The target is a DUF4156 domain-containing protein from Phycisphaerae.

Target sequence: MRSFLAACTLAALSSCANPFLENYSGTRFPATEQAVILMEAPQDQSPIGRSAFIATQVLGDDEAIAAAQEVGANAVVWSKSYLNSTTDLTTRVQPVTSNTTTTIVGDVNAQVTTTQTDYQYIPETRTNHWWEYKAAFYRMPK

Starting antibody Fv, numbered sequentially along each chain: VH: QVQLVQSGAEVKKPGSSVKVSCKASGGSISNYSIHWVRQAPGQGLEWIGRIIPISGATNYNQKFKGRATITADKSTSTAYMELSSLRSEDTAVYYCARLDIYDPRGLDYWGQGTLVTVSS VL: QIQLTQSPSSLSASVGDRVTITCSASSSVWQIYWYQQKPGKAPKAWIYYYSKLASGVPSRFSGSGSGTDYTLTISSLQPEDFATYYCQQEYNFYLTFGGGTKVEIK

All structures and effects on binding described here are a computational model's best guesses, not measurements.

The first round made the change light W30A, and predicted affinity fell sharply against the starting design, which remained the reference. Light Trp30, in CDR-L1, had rested against target Lys134, whereas the alanine variant could not be placed reliably on the target. A methyl group probably could not replace the broad surface that an indole offers a lysine.

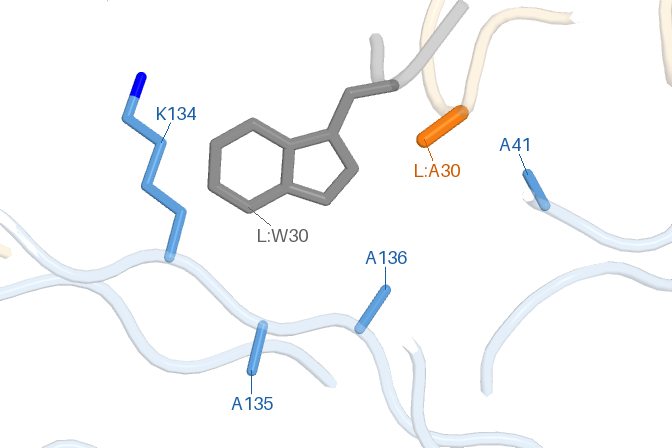
Light W30A overlaid on the reference pose near target Ala41 and Lys134, with the old side chain gray, the new one orange and the target blue. The close-ups each come from a single predicted structure, whose polar contacts are dashed; the text follows the consensus of the predictions, so the two can differ.

Round two, heavy P104D, left predicted affinity essentially unchanged. The CDR-H3 proline had packed against target Arg50 and Ala52, while the aspartate only grazed target Lys134. Heavy Ser55 and Ala57 gained contacts with target Asn84, and light Gln31, Tyr50 and Phe93 lost some packing. These shifts may have cancelled out, and the proline was kept.

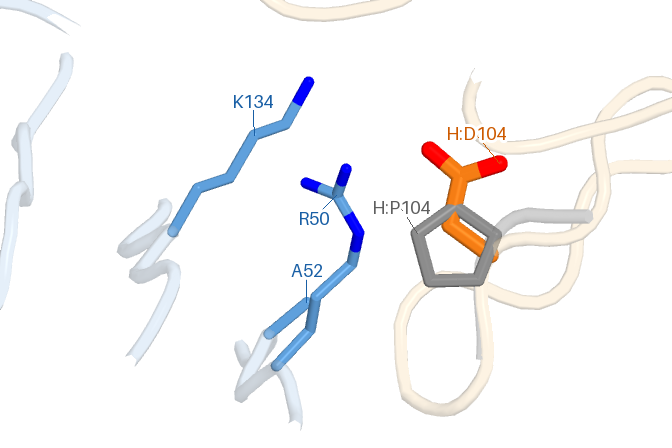
Heavy P104D with target Arg50, Ala52 and Lys134.

With heavy Y102D + P104W in round three, predicted affinity decreased greatly. Heavy Tyr102 had lain against target Arg2 and Phe53, beside the patch covered by heavy Pro104. No dependable complex emerged, so the loss of one aromatic ring could not be separated from the addition of a bulkier one nearby.

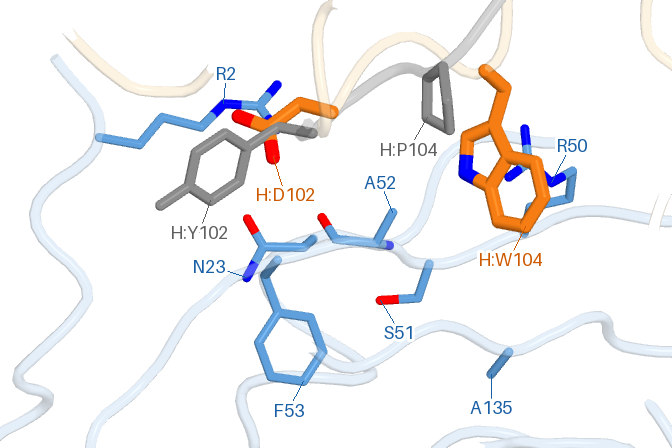
Heavy Y102D + P104W overlaid on the reference pose, with target Arg2, Arg50, Ala52 and Phe53.

Round four tried light W30M, which lowered predicted affinity, though less than alanine had. The methionine's contacts were uncertain. Still, the order of tryptophan, methionine and alanine suggested that a long nonpolar side chain could supply part of the ring's packing against target Lys134.

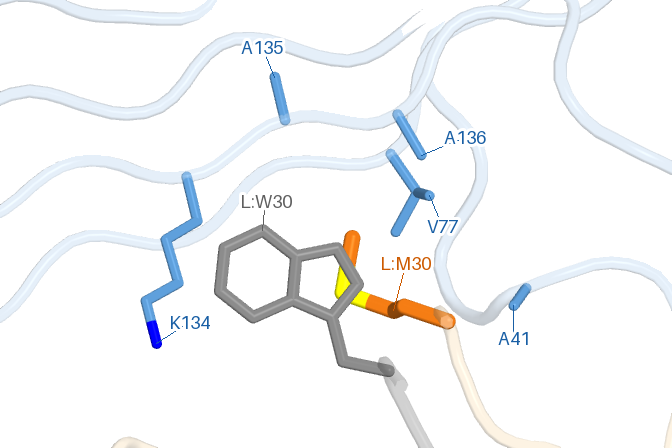
Light W30M among target Ala41, Val77 and Lys134.

Heavy I52L + light Y49M decreased predicted affinity in round five. Heavy Ile52, in CDR-H2, had touched target Leu83. Light Tyr49, in CDR-L2, had packed against target Pro47 and Arg50 and hydrogen-bonded to the backbone of target Gly49. The variant's position was unclear, and either the shifted branch of leucine or the loss of tyrosine's ring and hydroxyl could have been responsible.

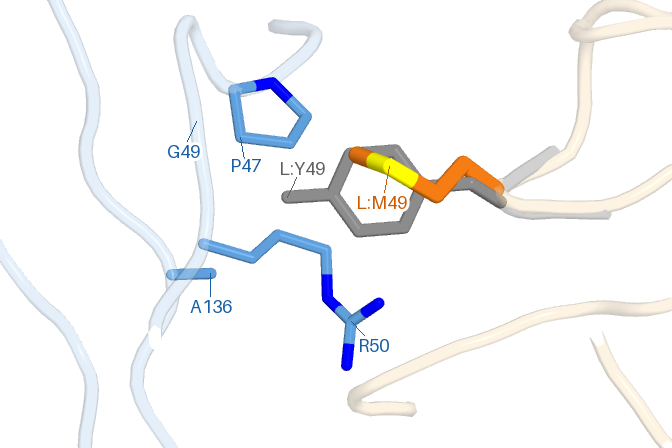
Light Y49M overlaid on the reference pose beside target Pro47, Gly49 and Arg50.

In round six, heavy I101L + light W30D brought a large decrease in predicted affinity. Heavy Ile101, in CDR-H3, had sat against Phe53 and Ile54 on a target strand, and the new contacts could not be established. Given the earlier results at light position 30, a small charged residue there was a plausible cause, although the leucine was never tested alone.

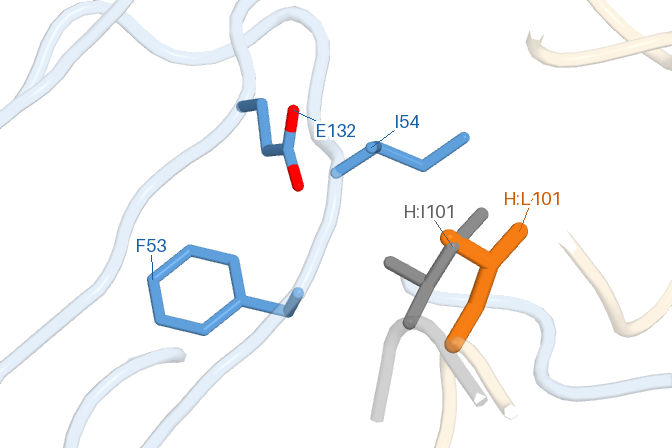
Heavy I101L overlaid on the reference pose near target Phe53, Ile54 and Glu132.

Round seven paired heavy R50K + Y102F, and predicted affinity dropped steeply. Heavy Arg50, in CDR-H2, had formed a salt bridge with target Glu132. Lysine keeps the charge but has less reach and fewer hydrogen-bond donors, while phenylalanine keeps tyrosine's ring without its hydroxyl. Conservative as both changes looked, the model found no convincing arrangement for the complex.

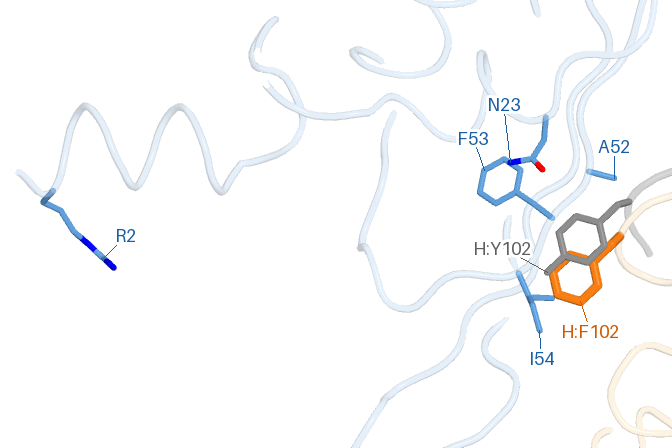
Heavy Y102F with target Arg2, Asn23 and Phe53.

Light Y49R + Y50F reduced predicted affinity in round eight. Both tyrosines had leaned on Pro47 in a target loop, and the variant gave no trustworthy contacts for comparison. An arginine at light position 49 may have been repelled by target Arg50, but the neighbouring change could also have contributed.

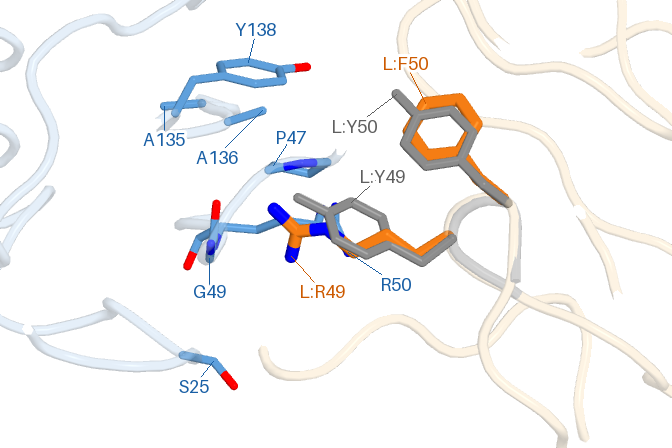
Light Y49R + Y50F overlaid on the reference pose around target Pro47, Gly49 and Arg50.

Round nine tested heavy Y102F alone, and predicted affinity decreased sharply. Removing the hydroxyl was therefore enough for a large loss without the lysine of round seven. The contacts did not explain why: the tyrosine had packed against target Arg2 and Phe53 with no evident hydrogen bond to the target, and the variant's placement was unreliable.

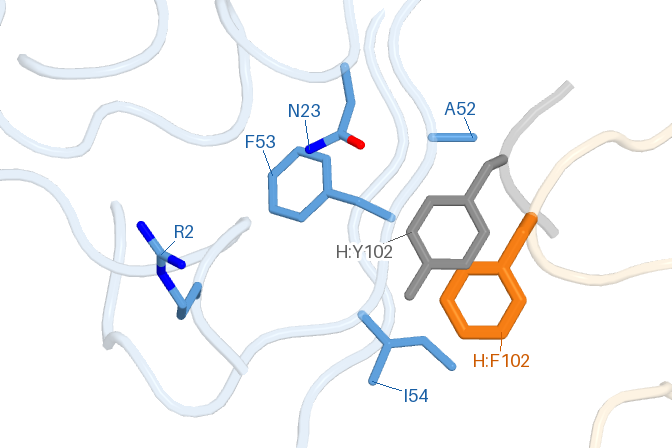
Heavy Y102F beside target Arg2, Ala52, Phe53 and Ile54.

Heavy I52Q followed in round ten and lowered predicted affinity. Isoleucine had made a hydrophobic contact with target Leu83. The glutamine's contacts were unresolved, but its polar amide was presumably a poorer partner for a leucine.

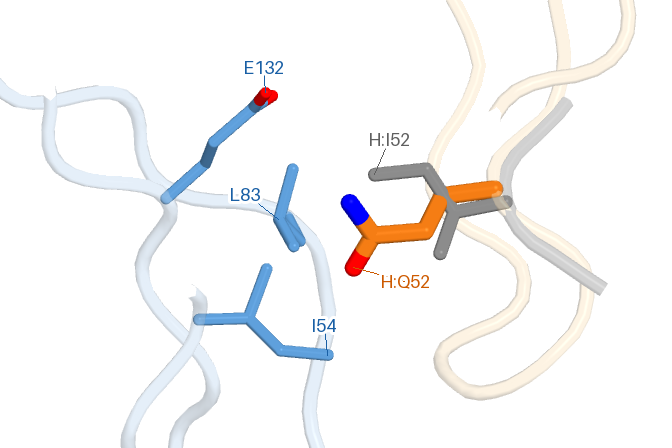
Heavy I52Q overlaid on the reference pose near target Ile54, Leu83 and Glu132.

After heavy N31D + light F93Y in round eleven, predicted affinity was far lower. Heavy Asn31, in CDR-H1, had hydrogen-bonded to the backbone of target Arg2. Light Phe93, in CDR-L3, had lain across target Ser79, Lys80, Ser81, Glu132 and Lys134. Aspartate lacks asparagine's side-chain donor, and an extra hydroxyl might have crowded the ring's site, but without a credible complex neither idea could be confirmed.

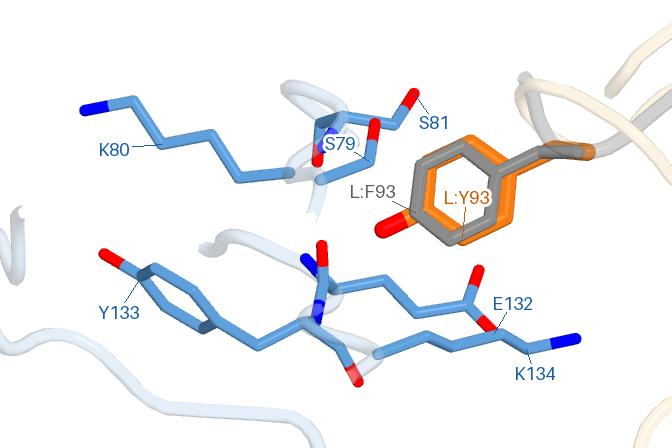
Light F93Y overlaid on the reference pose among target Ser79, Ser81, Glu132 and Lys134.

Round twelve, heavy Y102R, decreased predicted affinity, though less severely than phenylalanine had. Whether arginine kept the packing against target Arg2 and Phe53 was uncertain. A long side chain with a polar tip may have imitated tyrosine in part, as neither phenylalanine nor the short aspartate could.

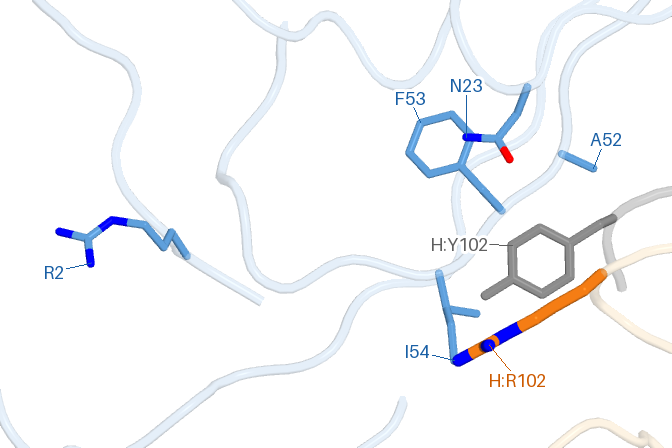
Heavy Y102R with target Arg2, Asn23 and Phe53.

In round thirteen, heavy S55H caused a steep fall in predicted affinity. This CDR-H2 serine had been linked to target Asn84 by a backbone hydrogen bond. Such a bond can survive a change of side chain, so the imidazole itself may have fitted poorly, although the modelled complex was too uncertain to show it.

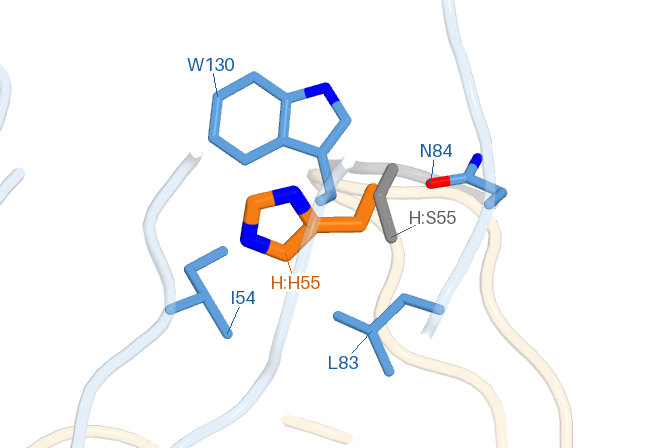
Heavy S55H overlaid on the reference pose near target Leu83, Asn84 and Trp130.

Round fourteen introduced heavy N31W, and predicted affinity decreased greatly. The change replaced the small amide that had bonded to the backbone of target Arg2 with a bulky ring, whose contacts could not be determined. Loss of that bond would fit both this result and round eleven, though crowding was also possible.

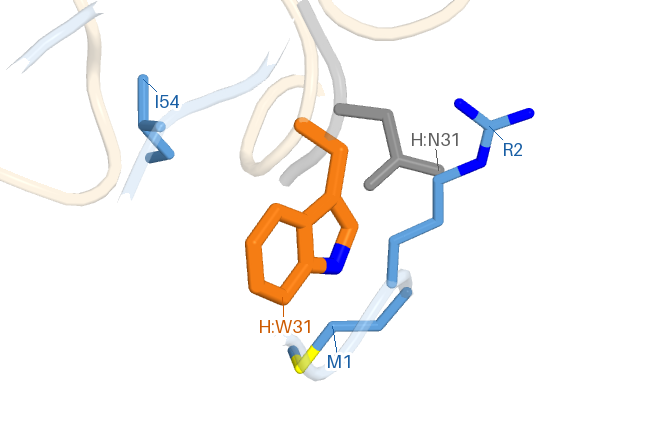
Heavy N31W overlaid on the reference pose beside target Met1, Arg2 and Ile54.

Round fifteen tried heavy S55I, and predicted affinity increased greatly. Isoleucine kept the backbone hydrogen bond to target Asn84 and added packing against target Leu83 and Trp130. Its branched aliphatic side chain probably suited a hydrophobic patch that serine was too small to cover and that histidine's flat, polar ring matched poorly. Elsewhere, heavy Ala57 met target Asn84, and light Tyr50 and Asn92 gained hydrogen bonds to target Ser46 and Ser81, respectively. Light Phe93 lost its packing against target Lys80 and Lys134. This variant replaced the starting design as the reference.

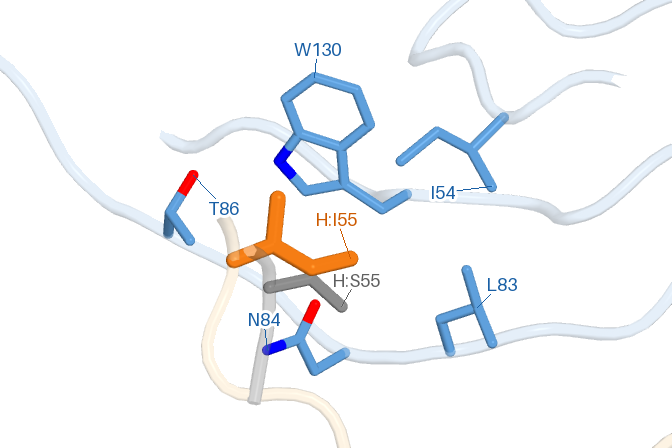
Heavy S55I with target Leu83, Asn84 and Trp130.

Heavy I55T + light Y50D, in round sixteen, left predicted affinity about level with the new reference. Threonine, branched like isoleucine, lost target Leu83 but still touched target Trp130, and it supplemented the backbone bond to target Asn84 with another hydrogen bond. Light Asp50 made no lasting contact where tyrosine had engaged target Ser46 and Pro47. Heavy Ile101 gained packing against target Ile54, as did light Phe93 against target Tyr82, while light Asn92 lost its bond to target Ser81. Gains may have offset losses, and neither change was carried forward.

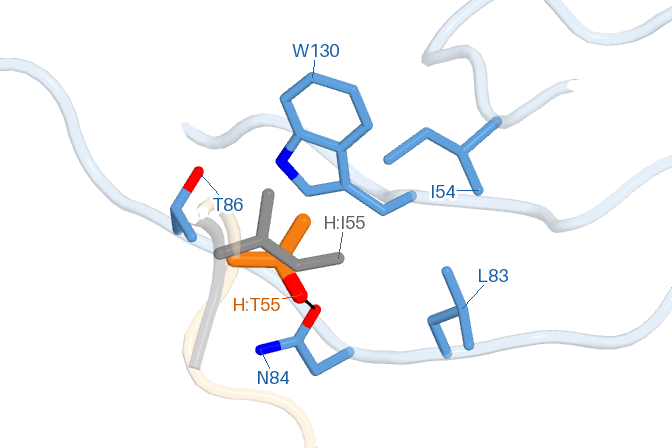
Heavy I55T beside target Leu83, Asn84 and Trp130.

Round seventeen combined heavy I29F + light Q31D, which increased predicted affinity. Light Gln31, in CDR-L1, had only brushed target Arg50 in the reference, whereas aspartate packed against it and formed a salt bridge. Heavy position 29, in CDR-H1, made no consistent target contact before or after. The new charge pair was the likelier explanation, but an effect of phenylalanine on loop shape could not be excluded. Both changes were kept.

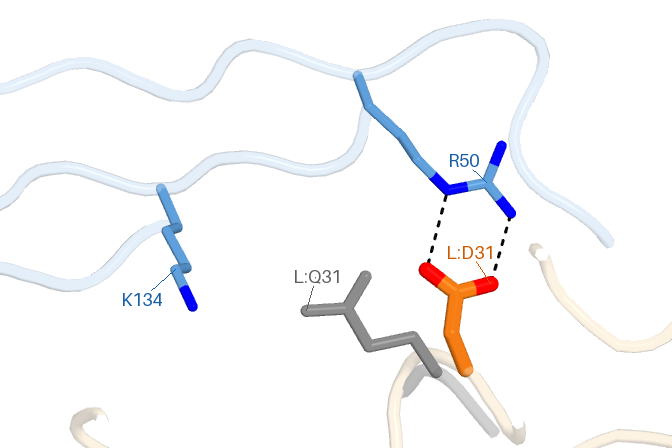
Light Q31D with target Arg50 and Lys134.

The best design overall thus carried heavy I29F + heavy S55I + light Q31D. Its interface was modelled with confidence, and its predicted affinity was far above that of the start.

Final sequence: VH: QVQLVQSGAEVKKPGSSVKVSCKASGGSFSNYSIHWVRQAPGQGLEWIGRIIPIIGATNYNQKFKGRATITADKSTSTAYMELSSLRSEDTAVYYCARLDIYDPRGLDYWGQGTLVTVSS VL: QIQLTQSPSSLSASVGDRVTITCSASSSVWDIYWYQQKPGKAPKAWIYYYSKLASGVPSRFSGSGSGTDYTLTISSLQPEDFATYYCQQEYNFYLTFGGGTKVEIK

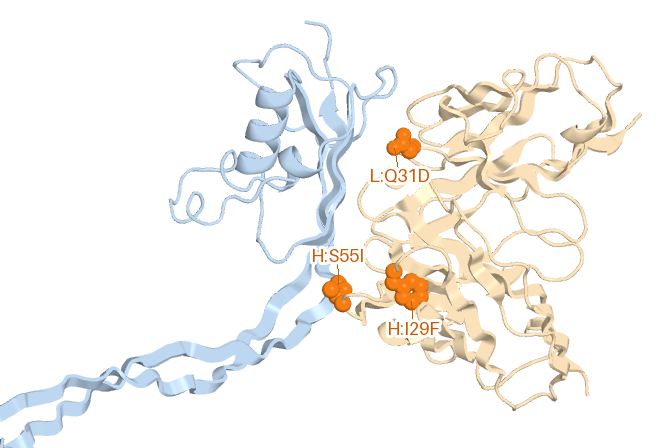
The whole final complex, with the target pale blue, the binder pale orange and the side chains that differ from the start as orange spheres.

Against this target, the predictions favored branched side chains at the patch formed by target Leu83 and Trp130. Isoleucine at heavy position 55 gave the clearest gain, alongside the existing heavy Ile52, and threonine at 55 was tolerated in a paired change. They also favored aromatic packing along the target's strands: light Trp30 against target Val77, Trp78 and Lys134 through Ala136, light Phe93 against target Ser81, Leu83 and Glu132, and heavy Tyr102, with its hydroxyl, against target Phe53.

Complementary charges completed the preferred interface, with heavy Arg50 facing target Glu132, light Glu90 facing target Lys134 and light Asp31 facing target Arg50, although none was tested in isolation. Heavy position 104 and light position 50 appeared more forgiving, since variants with aspartate at either held level. The predictions argued against shrinking light Trp30, replacing heavy Tyr102, or placing glutamine at heavy 52, histidine at heavy 55 or tryptophan at heavy 31. On the weaker evidence of paired changes, they also favored leaving light Tyr49 and Phe93 intact.